# Substitutions in a nanobody against a bacterial YbjN domain-containing protein

The target is a bacterial YbjN domain-containing protein, or possibly one domain of it.

Target sequence: MKIGHLVQIAADLEEAGLIWQPEIGDEVSEKSQPVRVSILVDPQGMTPSELRTTFLWLPTVEQLINQLEARQAILFHAGLELSEKEYCYRTVIRASVGEFEASAQTLRCALALSMRDFLLAKNYAVN

Starting nanobody, numbered sequentially along the chain: QVQLQESGGGLVQPGGSLRLSCAASGSIGPIFAMGWYRQPPGKQREWVATIYDSGYALYADSVKGRFAISRDNAKNTVYLQMNDLKPEDTAVYYCNAYTYDGESWGQGTQVTVSS

All structures and changes in binding here come from a computational model's predictions, and none is measured.

## 1. Y56V

Binder Y56, in CDR2, lies against the target's helical residues A11, E14 and E15 and hydrogen-bonds to E14. Can you tell whether Y56V gives the target a stronger partner than the parent sequence, meaning the best design so far?

No, the predicted partner is weaker, so we keep the starting design. The variant has no reliable binding pose. Valine is short and lacks a hydroxyl, so it probably gives up both packing and the hydrogen bond.

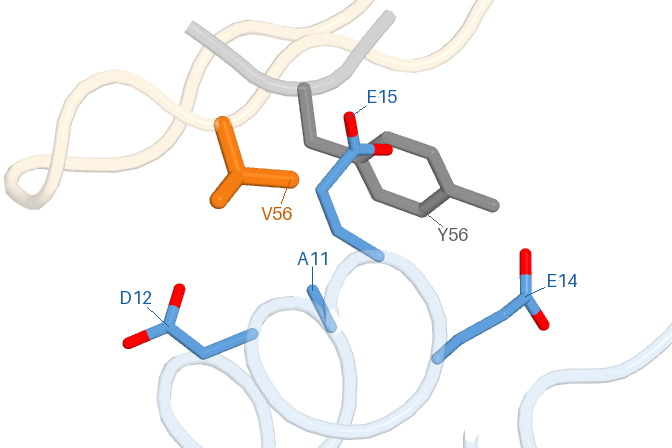
Y56V beside target A11, D12, E14 and E15, with the old side chain gray, the new one orange and target residues blue. In every panel, a dashed line is a polar contact in that particular model; the description keeps to bonds found in a majority of the models.

## 2. Y52P

Binder Y52, also in CDR2, touches both A11 on the target's helix and P34 on a target loop. Does the Y52P variant retain less affinity than the parent sequence?

Yes, it is predicted to retain less, and its placement is uncertain. Proline probably cannot span helix and loop as the aromatic ring does, and it may distort the CDR2 backbone.

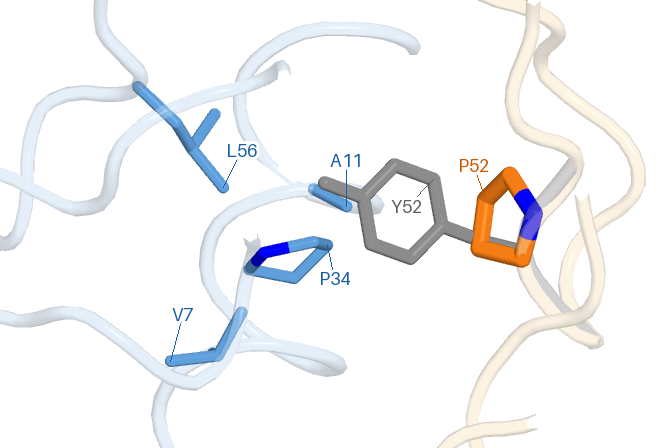
Y52P laid onto the parent's pose, with target V7, A11, P34 and L56.

## 3. Y56V and Y98F

Binder Y56 meets the target's helix, while Y98 in CDR3 rests on target loop residues Q33, P34 and V35. Were the binder to carry Y56V and Y98F, how would it fare against the parent sequence?

Likely worse, and no dependable pose emerges. Y56V already loses ground alone, so this design says little about Y98F except that it does not rescue the valine.

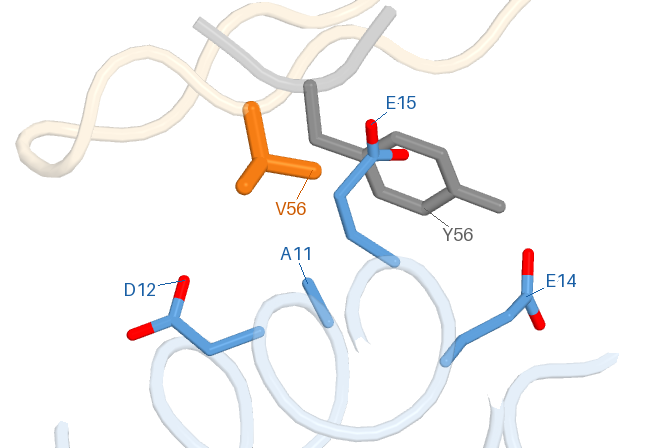
Y56V with target A11, D12, E14 and E15.

## 4. F32H and Y98I

Binder F32, in CDR1, sits between the target's helix (G4, V7, Q8) and loop (P34, V35), and binder Y98 covers the same loop. Do F32H and Y98I give better affinity than the parent sequence has?

No, the computed affinity is poorer, with no clear binding geometry. Histidine is more polar than phenylalanine, and isoleucine lacks a flat ring. Either could loosen the fit on this largely nonpolar patch.

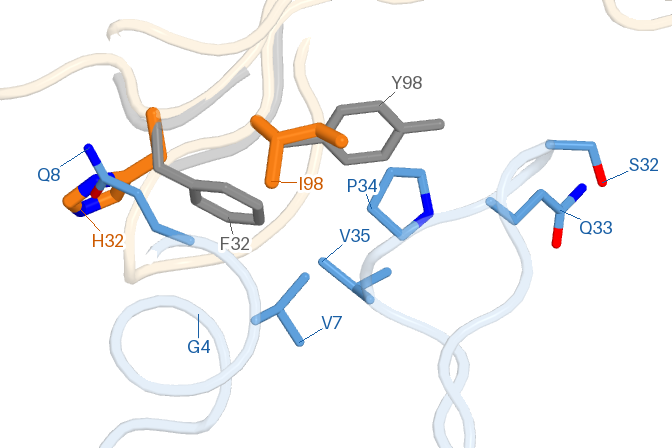
F32H and Y98I laid onto the parent's pose, with target G4, V7, Q8 and S32 through V35.

## 5. Y56V and L58F

Binder L58, in CDR2, touches target K31, while nearby binder Y56 covers target A11, E14 and E15. Is the interaction likely to be reinforced by Y56V with L58F?

Yes, the model finds it greatly reinforced, and this design becomes the parent sequence. Binder F58 keeps target K31 and also reaches A11, E14 and L56. Binder V56 rests on target A11 and E15, and binder Y52 picks up target V7.

Because Y56V alone is a loss, L58F makes the difference, probably by filling the space between helix and loop with its ring. Whether that ring needs valine as a neighbor is untested.

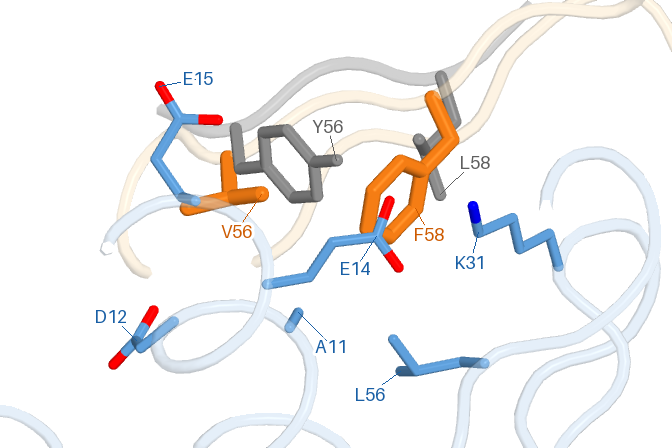
Y56V and L58F with target A11, D12, E14, E15, K31 and L56.

## 6. F58R

Binder F58 now sits among target A11, E14, K31 and L56. If we make F58R, do we lose affinity?

Yes, predicted affinity falls sharply, and the binder cannot be placed reliably. Arginine could in principle pair with target E14, but it also brings positive charge toward K31 and probably replaces the ring's packing poorly.

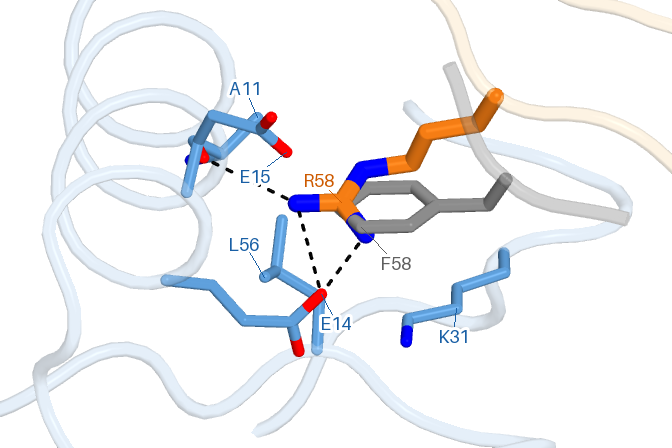
F58R with target A11, E14, E15, K31 and L56.

## 7. S54M and F58L

Binder S54, in CDR2, hydrogen-bonds to target D12, and binder F58 bridges helix and loop. Would you expect S54M with F58L to give the target a stronger partner?

No, the model predicts a far weaker one, without a settled pose. Methionine lacks serine's hydroxyl, and leucine undoes the earlier gain at position 58. Both may contribute.

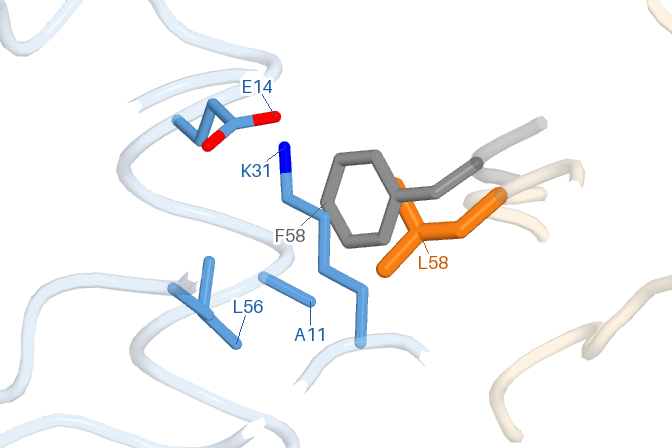
F58L with target A11, E14, K31 and L56.

## 8. F58Y and Y98R

Binder F58 touches target A11, E14, K31 and L56. Binder Y98 now lies on target P34 and V35 and hydrogen-bonds to the S32 backbone. Does a variant with F58Y and Y98R retain less affinity?

Yes, far less by prediction, and its pose is unresolved. An added hydroxyl may fit badly at 58, or arginine may cover the loop poorly at 98. This design cannot separate the two.

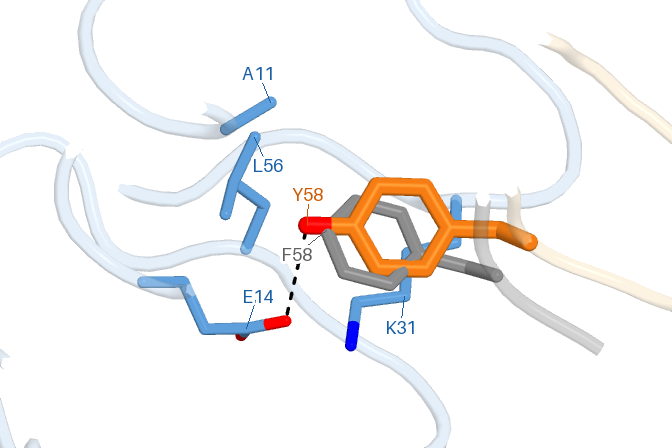
F58Y with target A11, E14, K31 and L56.

## 9. D53Q and S54R

Binder D53 only grazes target Q8, while binder S54 bonds to target D12. With D53Q and S54R in CDR2, how would the binder fare?

Likely on par with the parent sequence, which we keep. Binder Q53 hydrogen-bonds to target Q8, and binder R54 forms a salt bridge with target D12 but also approaches target R116. Repulsion between the arginines may cancel what the new bonds offer.

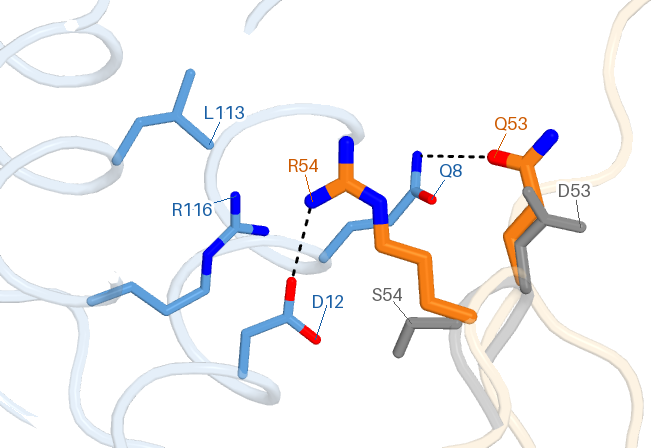
D53Q and S54R with target Q8, D12, L113 and R116.

## 10. S54W and Y100L

Binder S54 holds target D12, and binder Y100, in CDR3, leans on target G4. Do S54W and Y100L give better affinity?

No, the expected affinity is much poorer, and no trustworthy pose appears. Tryptophan may be too bulky for serine's place, although losing the ring at 100 could also matter.

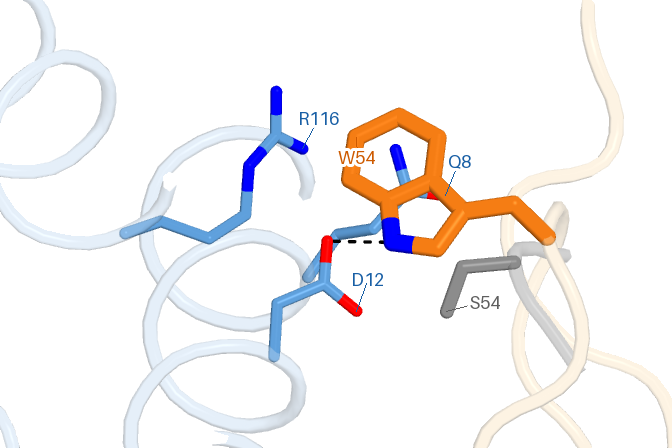
S54W with target Q8, D12 and R116.

## 11. Y98F and T99R

Binder Y98 covers target P34 and V35 and bonds to the S32 backbone, while binder T99 just brushes target V35. Are Y98F and T99R likely to reinforce the interaction?

Yes, the predicted gain is large, and both substitutions enter the parent sequence. Binder F98 loses the hydrogen bond but lies across target Q33, P34 and V35. Binder R99 still only skims V35.

The ring may settle better without its hydroxyl, or arginine may help indirectly. These modest contact changes do not explain so large a gain, and neither substitution can take sole credit.

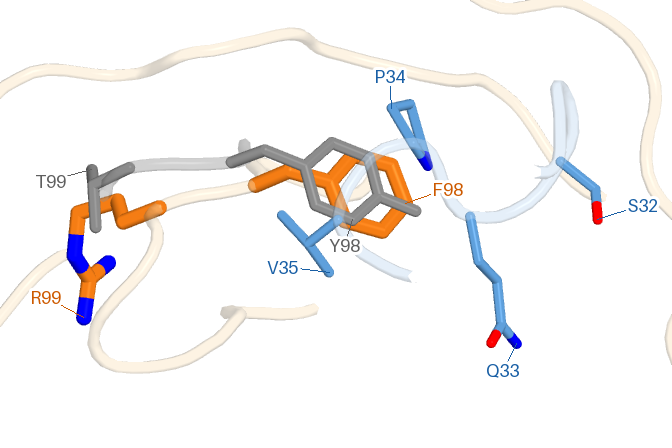
Y98F and T99R with target S32, Q33, P34 and V35.

## 12. S54T and Y59V

Binder S54 bonds to target D12, and binder Y59, in CDR2, makes glancing contact with target T53. If we make S54T and Y59V, do we lose affinity?

Yes, computed affinity falls. Binder T54 keeps the bond to target D12 and adds packing there, binder D53 gains a hydrogen bond to target Q8, and V59 has no consistent contact. The contacts do not readily explain the loss, so added interactions alone are a poor guide.

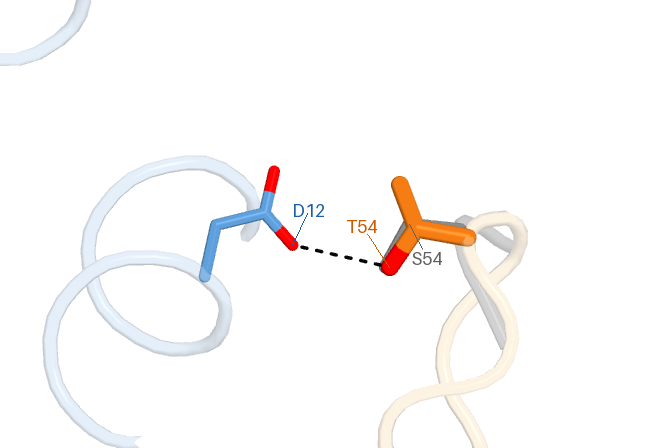
S54T with target D12.

## 13. T50R and Y52M

Binder T50, in CDR2, hydrogen-bonds to the target's K31 backbone and touches P34, while binder Y52 spans target A11 and P34. Can you judge whether T50R with Y52M makes a stronger partner?

No, it is predicted to make a much weaker one. Binder R50 keeps target P34 but bonds to the S32 backbone instead. Binder M52 only grazes target V7, Q8, A11 and P34, and binder F58 loses target E14. The central packing appears to loosen, through the missing ring, the larger arginine or both.

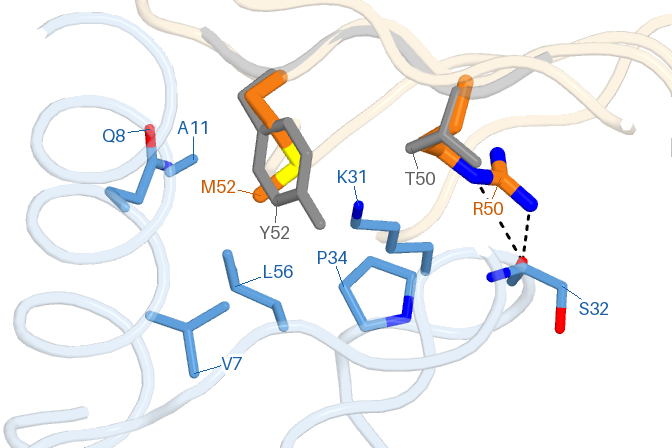
T50R and Y52M with target V7, Q8, A11, K31, S32 and P34.

## 14. Y52F and F58M

The binder's Y52 and F58 rings share target A11, with the first also reaching P34 and the second E14, K31 and L56. Does a variant with Y52F and F58M retain less affinity?

Yes, the model has it retaining far less. Binder F52 touches target V7, Q8, A11 and P34, and binder D61 gains packing and a hydrogen bond at target T53, but M58 misses target E14. The lost ring at 58 is a plausible cause, though the lost hydroxyl at 52 cannot be excluded.

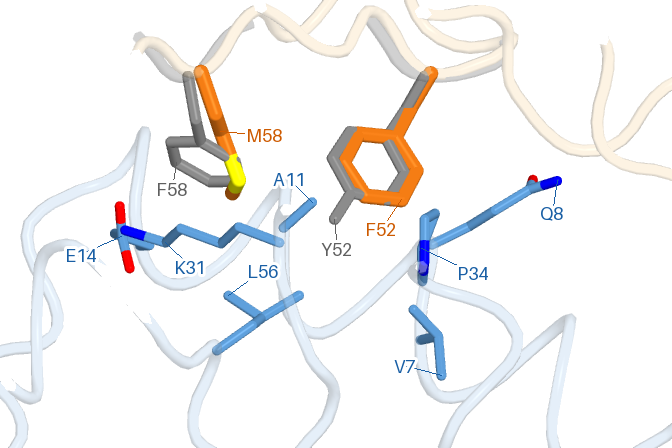
Y52F and F58M with target V7, Q8, A11, E14, K31, P34 and L56.

## 15. Y52E

Binder Y52 rests on the nonpolar side chains of target A11 and P34. Were the binder to carry Y52E, how would it compare with the parent sequence?

Likely far worse, with no convincing pose. Burying glutamate's charge costs energy, and alanine and proline offer no compensating charge, which probably adds to the cost of losing the ring.

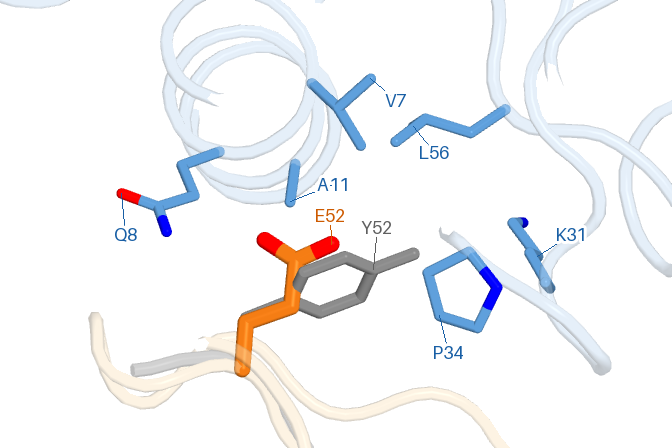
Y52E laid onto the parent's pose, with target V7, Q8, A11, K31, P34 and L56.

## 16. F32L and A33E

In CDR1, binder F32 contacts target G4, V7, Q8, P34 and V35, and binder A33 sits against P34. Do F32L and A33E improve affinity?

No, predicted affinity is far poorer. The binder adopts a different pose, in which its L32 makes a backbone hydrogen bond to target Q21 and its E33 forms a salt bridge with target R52. This suggests that the original site cannot tolerate the lost ring, the charge beside P34, or the combination.

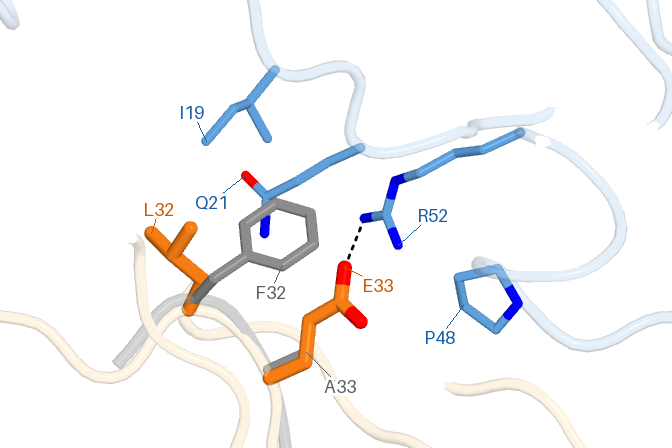
F32L and A33E, with the parent binder laid onto the new pose, near target I19, Q21, P48 and R52.

## 17. T50I and R99I

Binder T50 bonds to the target's K31 backbone and touches P34, while binder R99 scarcely reaches target V35. Is the interaction likely to be reinforced by T50I and R99I?

No, it is predicted to be undermined. Binder I50 keeps target P34 but loses the hydrogen bond, and I99 makes no lasting contact. The missing bond is the simplest explanation, although removing the charge at 99 may contribute.

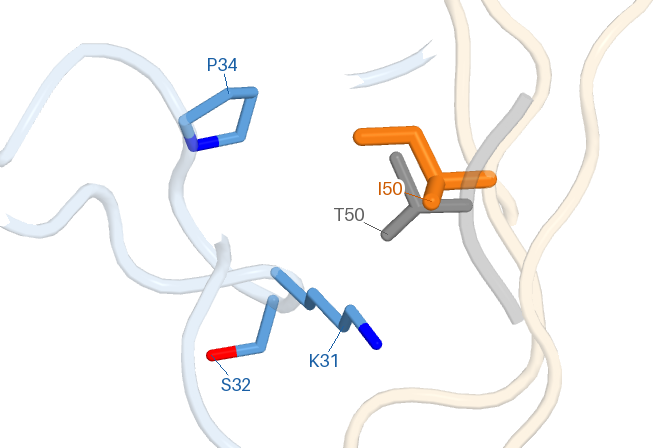
T50I with target K31, S32 and P34.

## 18. Y100D

Binder Y100 leans on target G4, near the start of the helix. If we make Y100D, do we lose affinity?

No, we gain predicted affinity, and the substitution is kept. Binder D100 lies against target K2 and hydrogen-bonds to the backbone of I3 and G4, while binder framework residue Y37 adds packing on target S32. A helix's first turn has free backbone NH groups and a partial positive charge, so aspartate probably acts as a cap there.

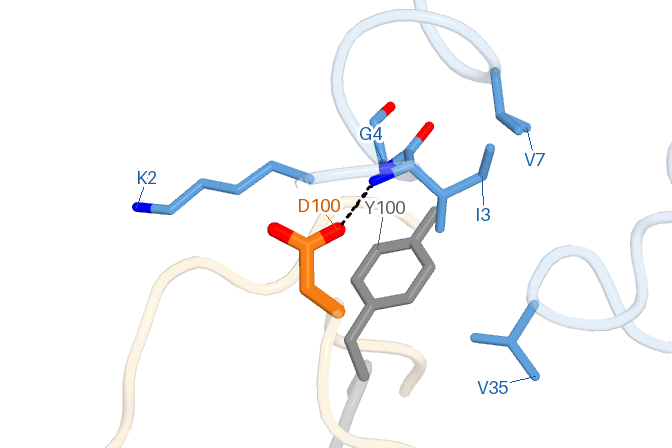
Y100D with target K2, I3, G4, V7 and V35.

## What this target wants from a binder

The best design overall is design 18, which carries Y56V, L58F, Y98F, T99R and Y100D. Its interface is modelled confidently, and it is predicted to bind far better than the starting nanobody.

Final sequence: QVQLQESGGGLVQPGGSLRLSCAASGSIGPIFAMGWYRQPPGKQREWVATIYDSGVAFYADSVKGRFAISRDNAKNTVYLQMNDLKPEDTAVYYCNAFRDDGESWGQGTQVTVSS

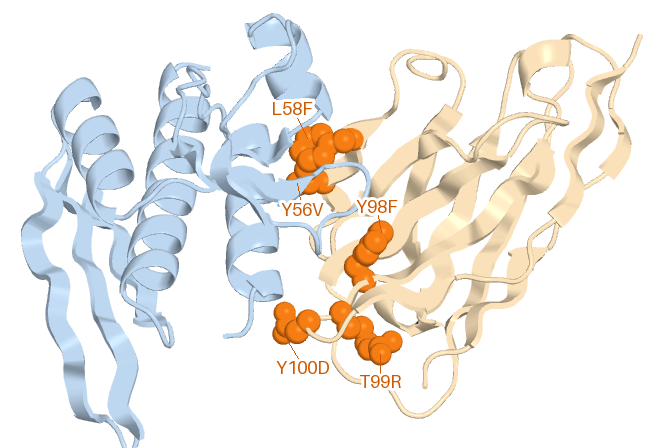
The final complex, with the target pale blue, the binder pale orange and side chains that differ from the start as orange spheres.

The predictions favor aromatic rings across the surface formed by the target's first helix and its K31 to V35 loop. Binder F32, Y52 and F58 each touch both elements, and F98 covers the loop. The evidence is clearest for phenylalanine at 58 and tyrosine at 52, since positions 32 and 98 change only alongside others. Valine serves at binder position 56 when F58 accompanies it.

Around those rings, the predictions favor short polar side chains with well-placed partners. Binder D100 meets the start of the target's helix. With less direct support, binder T50 suits the target's K31 backbone, and binder S54 suits target D12. Binder Y37, W47 and E103 complete the contact with the loop, though none is varied, and the role of R99 remains unclear.

The predictions disfavor charged replacements at binder positions 52 and 58, proline at 52, and more broadly the exchange of central rings for nonaromatic side chains. Larger residues at 50 and 54 bring no gain in the pairs tried, and a salt bridge to target D12 may be offset by nearby R116.